# Mutating an antibody Fv against a Chloroflexota glutaredoxin family protein

The starting design is an antibody Fv modelled against a glutaredoxin family protein from a Chloroflexota bacterium. All structures and binding outcomes here come from computation, and none has been measured.

Target sequence: MIRVRLMARPDCGLCDEALGALRRLSRRTSLDIERVDVTRDPDLLGRYLVRVPVLVVGGAELDAAGIDDAAIGRWLDEVAG

Starting Fv: VH: DVQLQESGPSLVKPSQTLSLTCSVTGDSITSDIWSWIRKFPGNRLEYMGYVSSSGKTYYNPSLKSRISITRDTSKNQYYLDLNSVTTEDTATYYCANLLLEYWGQGTLVTVSA VL: DIVLTQSPATLSVTPGNSVSLSCRASQSILDLLHWYQQKSHESPRLLIKYASFRASGIPSRFRGRGRGTRFRLSINSVETEDFGMYFCQQLYGLPFTFGGGTKLEIK

Folding the sequences together gives this model.
């Protein structure tokens, strides 16, 4: 089970694409996906608003704007280990 | 529906503290981050700062540490204190959420001797 | 602070005509720009979120475009209720800042 946080905001097409990619990957890999609205927390806002979508697993981050399922899948394999 | 309403004095003397209250209805103040904004004569808008649901604050450096934003979750209110005011602090003051989607009606505060 | 420069300062238009308002940022702010309308004696009203998304209840004649440093608000077929002030506001960095406004007035 890989616990993935998707740092996102409302009204974000690239964030929706990243969530779609994670859901497709979850058909083959056990993922626990949490979409996090960064606009609801000042620390998240400051760290992520200009960067969304960002995937976070433990201490690792991936800037996920415009990257495809295969690239996300390879990153998940690397960070899970 | 979320509604915000500013209240407080309309006239403050120089060197005093300007104190305003924002009353929030239709939702809990713990569900968002809450801001103060002011509009000067001549249509210049200035973001003043925010307070979060956990009580964390941000203050615009332009206010030179004269500002304090606090809240009372039991009253569903948050507050602005602006110390040592001058006539240059005369403005219409608004409360709003962090992303400035919901605004109060505004309250004009005049700083005059 | 990020400076937003709005132009023109005043725009006179006959109802039924279309207009375009400009907002320019002093650095790239991506799409992190809101547009507001403010009529006399009213609070600001959010029109456009994140450069291009109409806020709830905003008529389709309002359209936003832009990314980076250059942004426009278009009003197709201006109605009499549209006259007032228009402000852009960036949310890329704190403190959030506003443009100086464009006054839309009847010709």
């Amino acid at each position: 089970m890989i616990r993935v946080r998707l740092m996102a905001r409302p009204d974000c097409g690239l964030c929706d694409e990243a969530l779609g990619a994670l859901r497709r990957l979850s058909r083959r890999t056990s993922l626990d996906i949490e979409r996090v609205d960064v606009t609801r927390d000042p620390d998240l806002l400051g760290r992520y608003l200009v960067r969304v979508p960002v995937l976070v697993v433990g201490g690792a981050e991936l800037d996920a704007a415009g990257i495809d399922d295969a690239a996300i899948g390879r990153w998940l394999d690397e960070v899970a280990g | 529906d979320v509604q915000l309403q500013e209240s407080g004095p309309s006239l403050v003397k120089p060197s005093q503290t300007l104190s305003l209250t924002c009353s929030v209805t239709g939702d809990s103040i713990t569900s968002d981050i809450w801001s103060w904004i002011r509009k000067f004569p001549g249509n210049r808008l200035e973001y003043m700062g925010y307070v979060s649901s956990s009580g964390k604050t941000y203050y615009n450096p332009s206010l030179k540490s004269r500002i304090s934003i606090t809240r009372d979750t039991s009253k569903n209110q948050y507050y602005l204190d602006l110390n040592s005011v001058t006539t240059e602090d005369t403005a219409t003051y608004y409360c709003a959420n962090l992303l400035l989607e919901y605004w109060g009606q505004g309250t004009l505060v005049t700083v005059s001797a | 602070d990020i400076v937003l420069t709005q132009s023109p300062a005043t725009l006179s238009v006959t109802p039924g005509n279309s207009v375009s308002l400009s907002c320019r940022a002093s650095q790239s702010i991506l799409d992190l720009l809101h547009w507001y309308q403010q009529k006399s004696h009213e609070s600001p009203r959010l029109l456009i979120k994140y450069a291009s998304f109409r806020a709830s209840g905003i008529p389709s004649r309002f359209r936003g475009r832009g990314r980076g440093t250059r942004f426009r608000l278009s009003i197709n077929s201006v109605e009499t209720e549209d006259f007032g002030m228009y402000f852009c506001q960036q949310l890329y960095g704190l403190p959030f800042t506003f443009g100086g406004g464009t006054k839309l007035e009847i010709k």

The prefixes H: and L: mark the heavy and light chains, numbered sequentially along each chain, and unprefixed residues belong to the target.

The heavy chain sits over the helical stretch from T39 to D43. H:I33, H:Y50 and H:S52 gather around P42, H:L99 meets T39, H:S31 makes a backbone hydrogen bond to R40, and H:K56 forms a salt bridge with D43. The light chain covers helical V50 with L:L30, L:L32 and L:Y92. It also reaches a target loop, where L:D31 and L:Y50 engage R9, and L:K49 and L:F53 engage D11.

Each step is compared with the parent sequence, the best design up to that point, and its mutations are kept only if it ranks better.

## Step 1: L to F at position L:32 and L to K at position L:91

This pair ranks far worse, and the model cannot place the variant reliably. In the parent, L:L32 of CDR-L1 lies against hydrophobic L49 and V50, while L:L91 of CDR-L3 just grazes L49. The phenyl ring may crowd this patch, or the lysine may bring an unpaired charge to it.

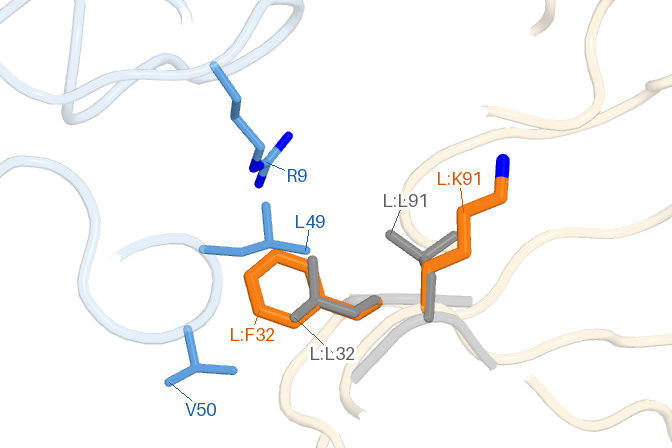
L to F at L:32 and L to K at L:91 are overlaid on the parent's pose near R9, L49 and V50, with old side chains gray, new ones orange and target residues blue. Throughout, dashed lines are the polar contacts of just the one model drawn; the discussion ignores those that don't recur across predictions.

## Step 2: D to Q at position L:31 and Y to A at position L:92

These mutations are predicted to diminish binding sharply, leaving the binding mode uncertain. Glutamine lacks the charge behind the L:D31 salt bridge to R9, and alanine removes the CDR-L3 ring that covers V50. Either loss could be responsible.

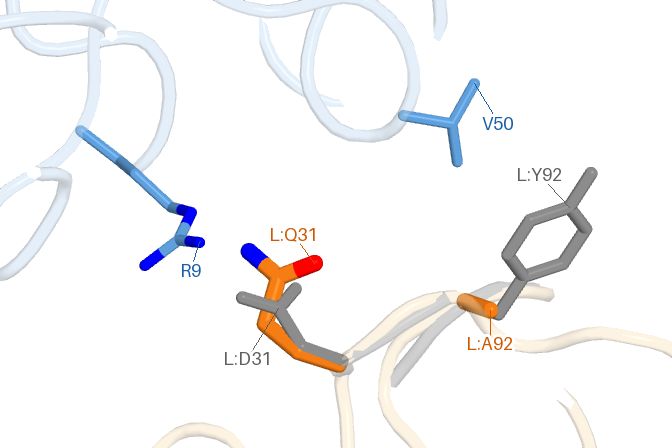
D to Q at L:31 and Y to A at L:92 are overlaid on the parent's pose beside R9 and V50.

## Step 3: K to I at position H:56

Isoleucine here underperforms badly in silico, and no dependable complex emerges. The parent's CDR-H2 lysine pairs with D43, which a shorter, nonpolar side chain cannot do. As this mutation comes alone, it suggests that the salt bridge helps anchor the heavy chain.

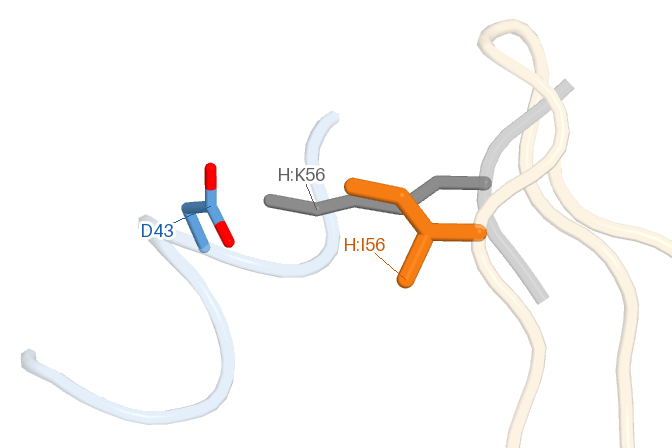
K to I at H:56 is shown with D43.

## Step 4: L to Y at position L:32

The tyrosine variant is expected to be a much weaker binder, and its placement is unresolved. Leucine fits against L49 and V50, where a larger, rigid ring may lack room. The phenylalanine of step 1 is consistent with that reading, though it is not tested alone.

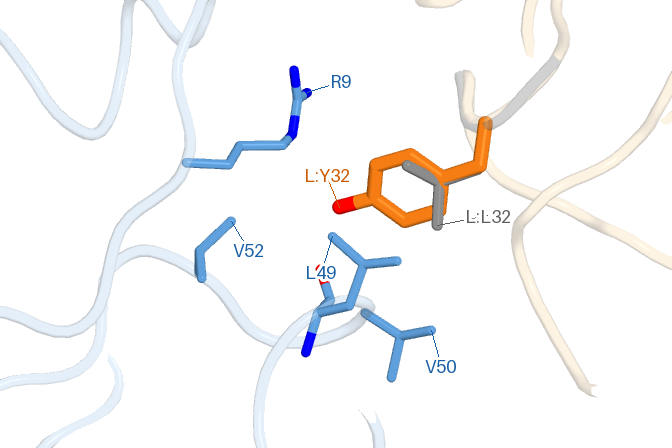
L to Y at L:32 is overlaid on the parent's pose among R9, L49, V50 and V52.

## Step 5: Y to L at position L:92

By the score, leucine is far inferior, and the model settles on no clear pose. The parent's tyrosine rests against V50. Leucine is also hydrophobic, so that property alone seems insufficient, and the ring's flat shape or polar group may matter.

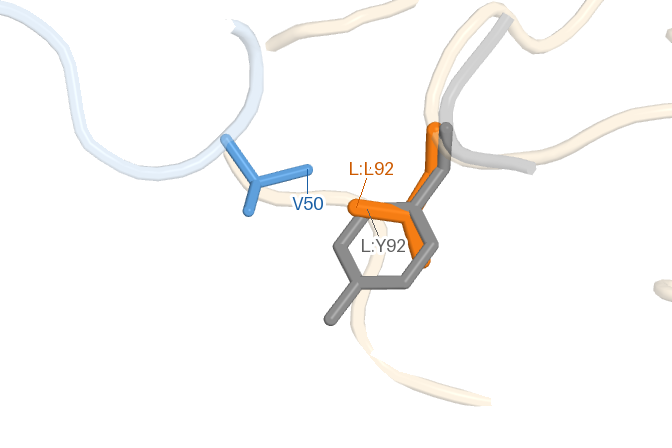
Y to L at L:92 is shown with V50.

## Step 6: K to N at position H:56 and Y to F at position L:92

The double mutant ranks worse and has no trustworthy pose. Asparagine is polar but cannot reproduce the salt bridge to D43, and phenylalanine keeps the ring that meets V50 but drops its hydroxyl. Step 3 makes the lost lysine a plausible cause, without clearing phenylalanine.

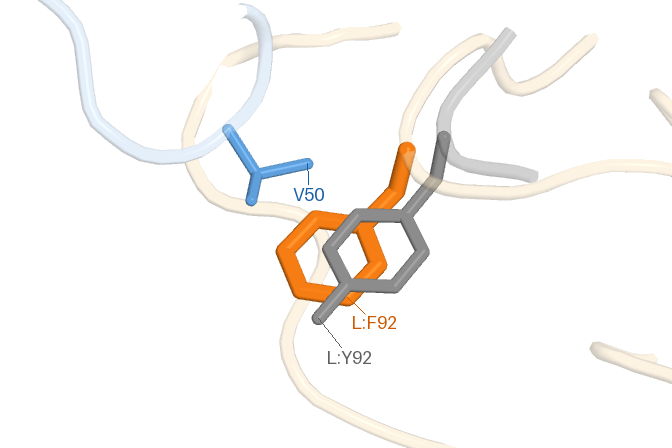
Y to F at L:92 is shown with V50.

## Step 7: I to F at position H:33 and L to P at position L:30

A large loss of binding is predicted, with the docking left in doubt. H:I33 of CDR-H1 fits against D41 and P42, where phenylalanine may be too bulky. Proline replaces a leucine that touches V50 and could also distort CDR-L1. The two effects cannot be separated.

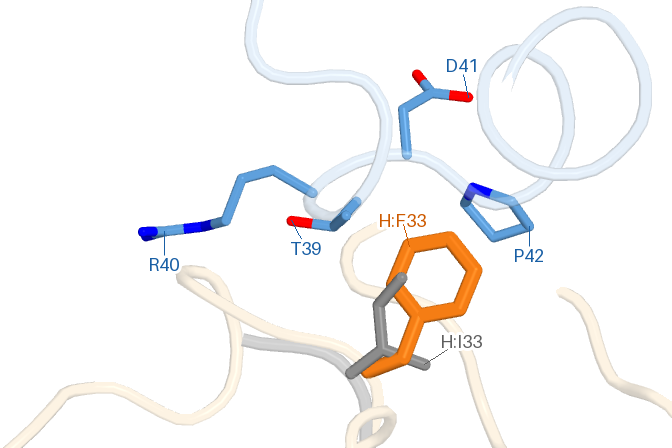
I to F at H:33 is overlaid on the parent's pose beside T39, R40, D41 and P42.

## Step 8: S to T at position H:52 and K to M at position H:56

Together these underperform by a wide margin in silico and yield no reliable complex. Threonine adds a methyl group where H:S52 meets P42. Methionine has much of lysine's reach but no charge for D43, again hinting that H:56 needs that charge, although threonine may contribute.

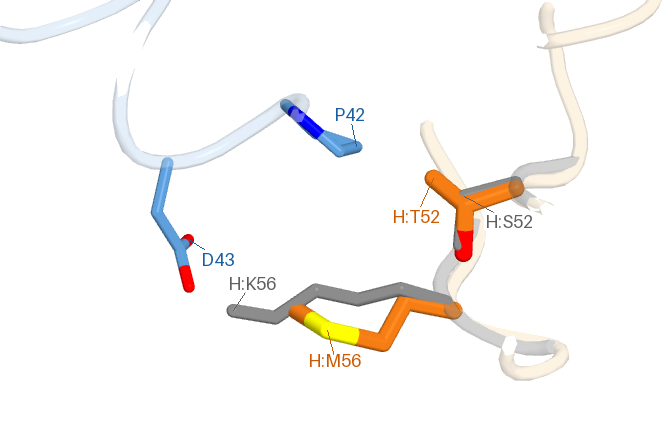
S to T at H:52 and K to M at H:56 are shown with P42 and D43.

## Step 9: Y to L at position H:50 and K to N at position L:49

This variant is inferior by the score, and its orientation is uncertain. It gives up the CDR-H2 ring against P42 and the framework lysine's salt bridge to D11. Aromatic faces suit proline and lysine complements aspartate, so either substitution could be costly.

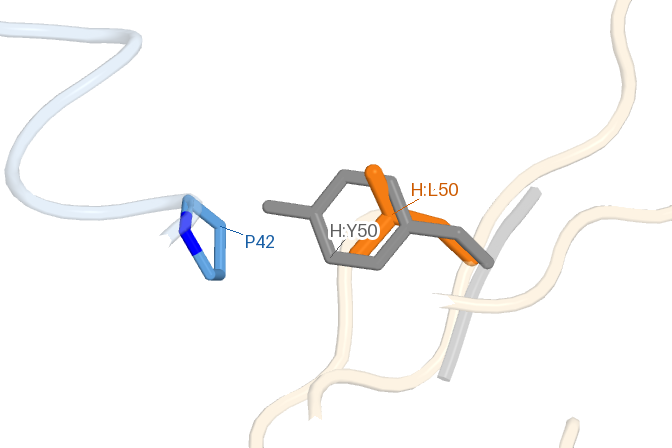
Y to L at H:50 is shown with P42.

## Step 10: Y to W at position L:50

Tryptophan is predicted to boost binding, and this variant becomes the parent sequence. The CDR-L2 tyrosine lies against R9. Tryptophan keeps that contact, extends to D11 and hydrogen bonds to the backbone of P10. The broader ring and its NH donor probably suit this loop, which offers both an arginine to lie along and an accessible backbone.

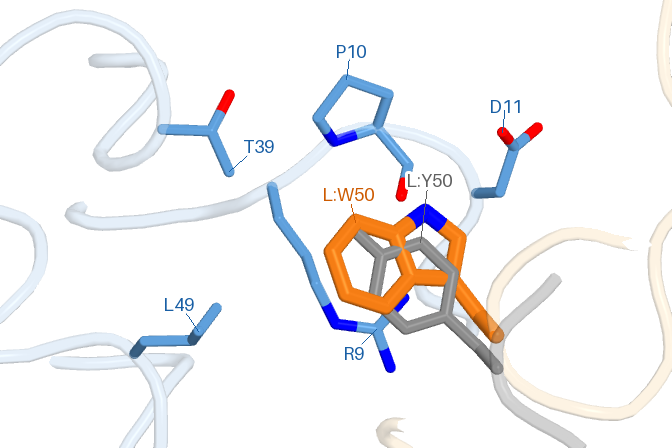
Y to W at L:50 is shown with R9, P10, D11, T39 and L49.

## Step 11: L to Y at position H:98 and L to A at position L:30

The pair ranks worse than the new parent. Tyrosine in CDR-H3 retains the leucine's contact with L45, but alanine at L:30 no longer holds V50, and H:I33 loses a contact with R40 present in this parent. Thinner cover on V50 or a shift caused by the bulkier ring could explain the decline.

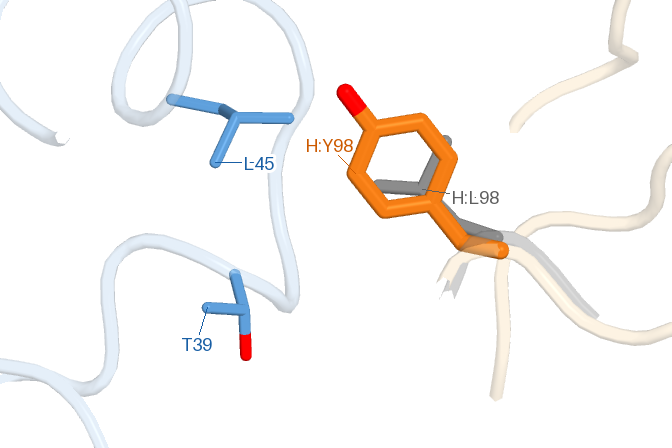
L to Y at H:98 is shown with T39 and L45.

## Step 12: I to G at position H:33 and L to R at position H:99

The result is expected to be a far weaker binder and cannot be docked with confidence. Glycine removes the side chain spanning R40, D41 and P42. Arginine replaces the CDR-H3 leucine on T39 with a long, charged group close to R40. A cavity, charge repulsion or both may be involved.

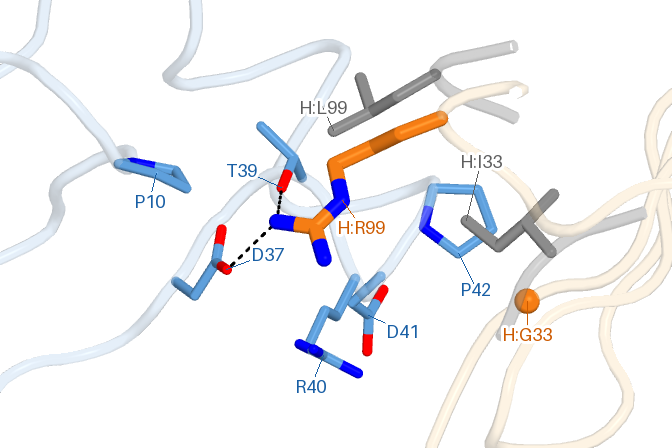
I to G at H:33 and L to R at H:99 are shown with P10, D37 and T39 through P42.

## Step 13: D to T at position L:31

Threonine ranks far worse. The salt bridge to R9 gives way to a glancing contact, and a new contact between H:K56 and P42 does not compensate. This isolated mutation, in agreement with step 2, suggests that R9 needs an acidic partner.

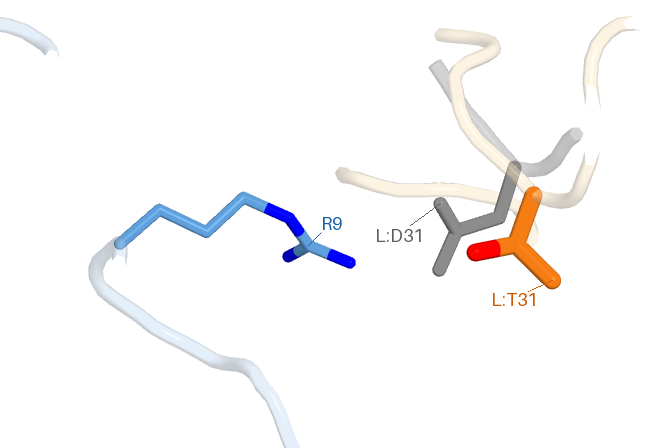
D to T at L:31 is shown with R9.

## Step 14: L to I at position H:98

Predicted binding is essentially unchanged, so leucine stays. Both isomers touch L45, and this hydrophobic contact appears to tolerate a change in branching.

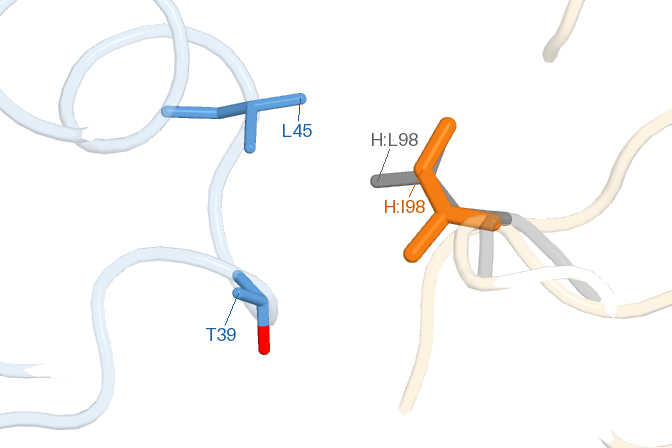
L to I at H:98 is shown with T39 and L45.

## Step 15: Y to F at position H:50 and L to M at position L:32

This variant ties with the parent in silico and is set aside. Phenylalanine still meets P42, and methionine still meets L49 and V50. Elsewhere, H:L98 gains T39 while L:L30 loses V50. Flexible methionine seems to fit where the rings of steps 1 and 4 may not, though opposing effects could be cancelling.

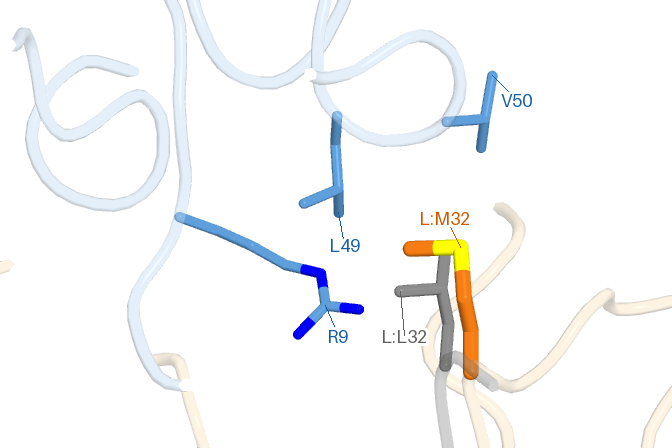
L to M at L:32 is shown with R9, L49 and V50.

## Step 16: S to G at position H:31 and Y to H at position L:92

The pair outperforms the parent in silico, and both mutations carry forward. Glycine preserves the hydrogen bond to R40, which uses the binder's backbone, and histidine preserves the contact with V50. These unchanged contacts do not explain the gain, and neither mutation can be credited alone. Like tyrosine, histidine offers a flat ring with polar character, a combination that alanine, leucine and phenylalanine lack.

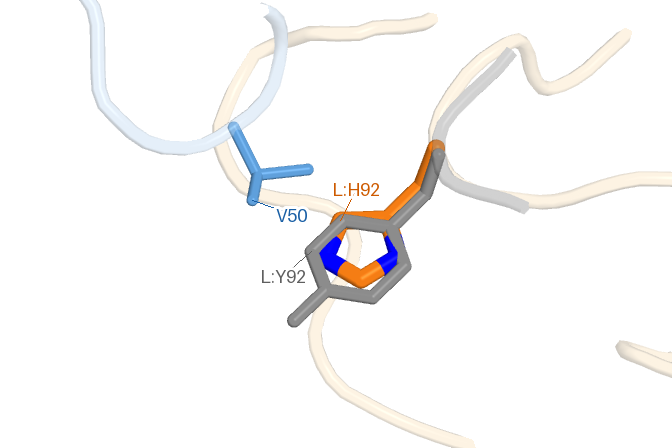
Y to H at L:92 is shown with V50.

## Step 17: Y to F at position H:50 and F to Y at position L:53

This combination is superior by the score, and both mutations are kept. H:F50 maintains the P42 contact, and H:L98 again picks up T39. In CDR-L2, tyrosine keeps the phenylalanine's contact with D11 and adds a hydrogen bond to the backbone of G13. That bond is a plausible source of the gain, since H:F50 also appears in the neutral step 15, but neither mutation is isolated.

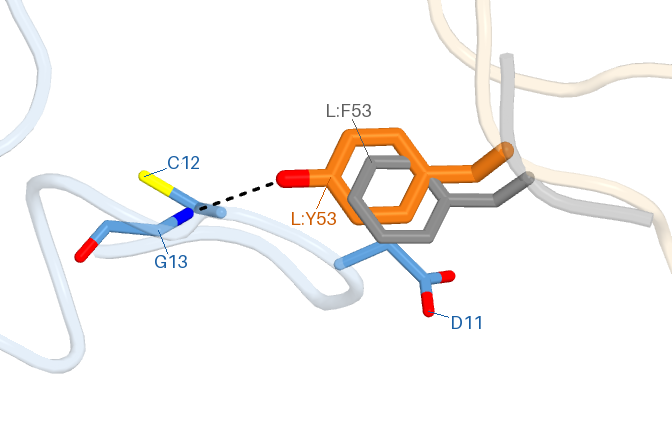
F to Y at L:53 is shown with D11, C12 and G13.

## The resulting design

The step 17 variant is the best overall. It ranks far better than the start and has a confidently modelled interface. It carries H:G31, H:F50, L:W50, L:Y53 and L:H92. In this complex, the unmutated H:D32 also forms a salt bridge with R40, and L:W50 reaches L49.

Final Fv: VH: DVQLQESGPSLVKPSQTLSLTCSVTGDSITGDIWSWIRKFPGNRLEYMGFVSSSGKTYYNPSLKSRISITRDTSKNQYYLDLNSVTTEDTATYYCANLLLEYWGQGTLVTVSA VL: DIVLTQSPATLSVTPGNSVSLSCRASQSILDLLHWYQQKSHESPRLLIKWASYRASGIPSRFRGRGRGTRFRLSINSVETEDFGMYFCQQLHGLPFTFGGGTKLEIK

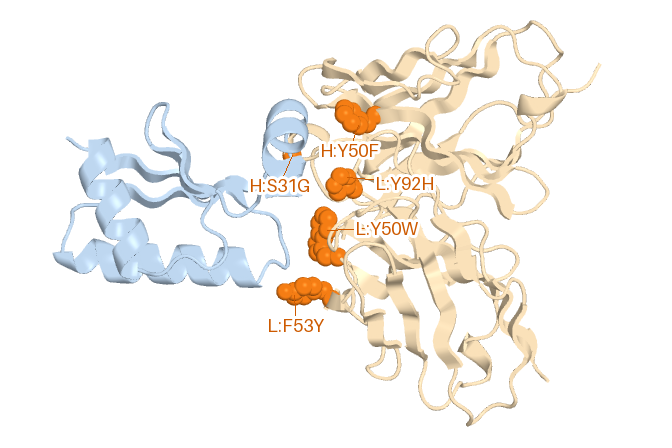
The whole final complex shows the target in pale blue, the binder in pale orange and side chains that differ from the start as orange spheres.

## What this target wants from a binder

The predictions favor complementary charges, most clearly an acid at L:31 for R9 and a lysine at H:56 for D43. The best design also pairs L:K49 with D11 and H:D32 with R40, though neither is tested alone. Along the loop from R9 and into G13, they favor aromatic side chains that can hydrogen bond to the target backbone: tryptophan at L:50 and, less certainly, tyrosine at L:53.

At L49 and V50, the predictions favor leucine or possibly methionine at L:32 and a polar ring at L:92, with leucine retained at L:30. From T39 to L45, the best design uses isoleucine at H:33, a ring at H:50, serine at H:52 and leucines at H:98 and H:99, with isoleucine about equal at H:98.

The clearest things to avoid in the models are neutralizing L:31 or H:56, putting a bulky ring at L:32 and making L:92 aliphatic. Mutations at L:30, L:91, H:33, H:52 and H:99 also warrant caution, although each underperforms only as part of a pair.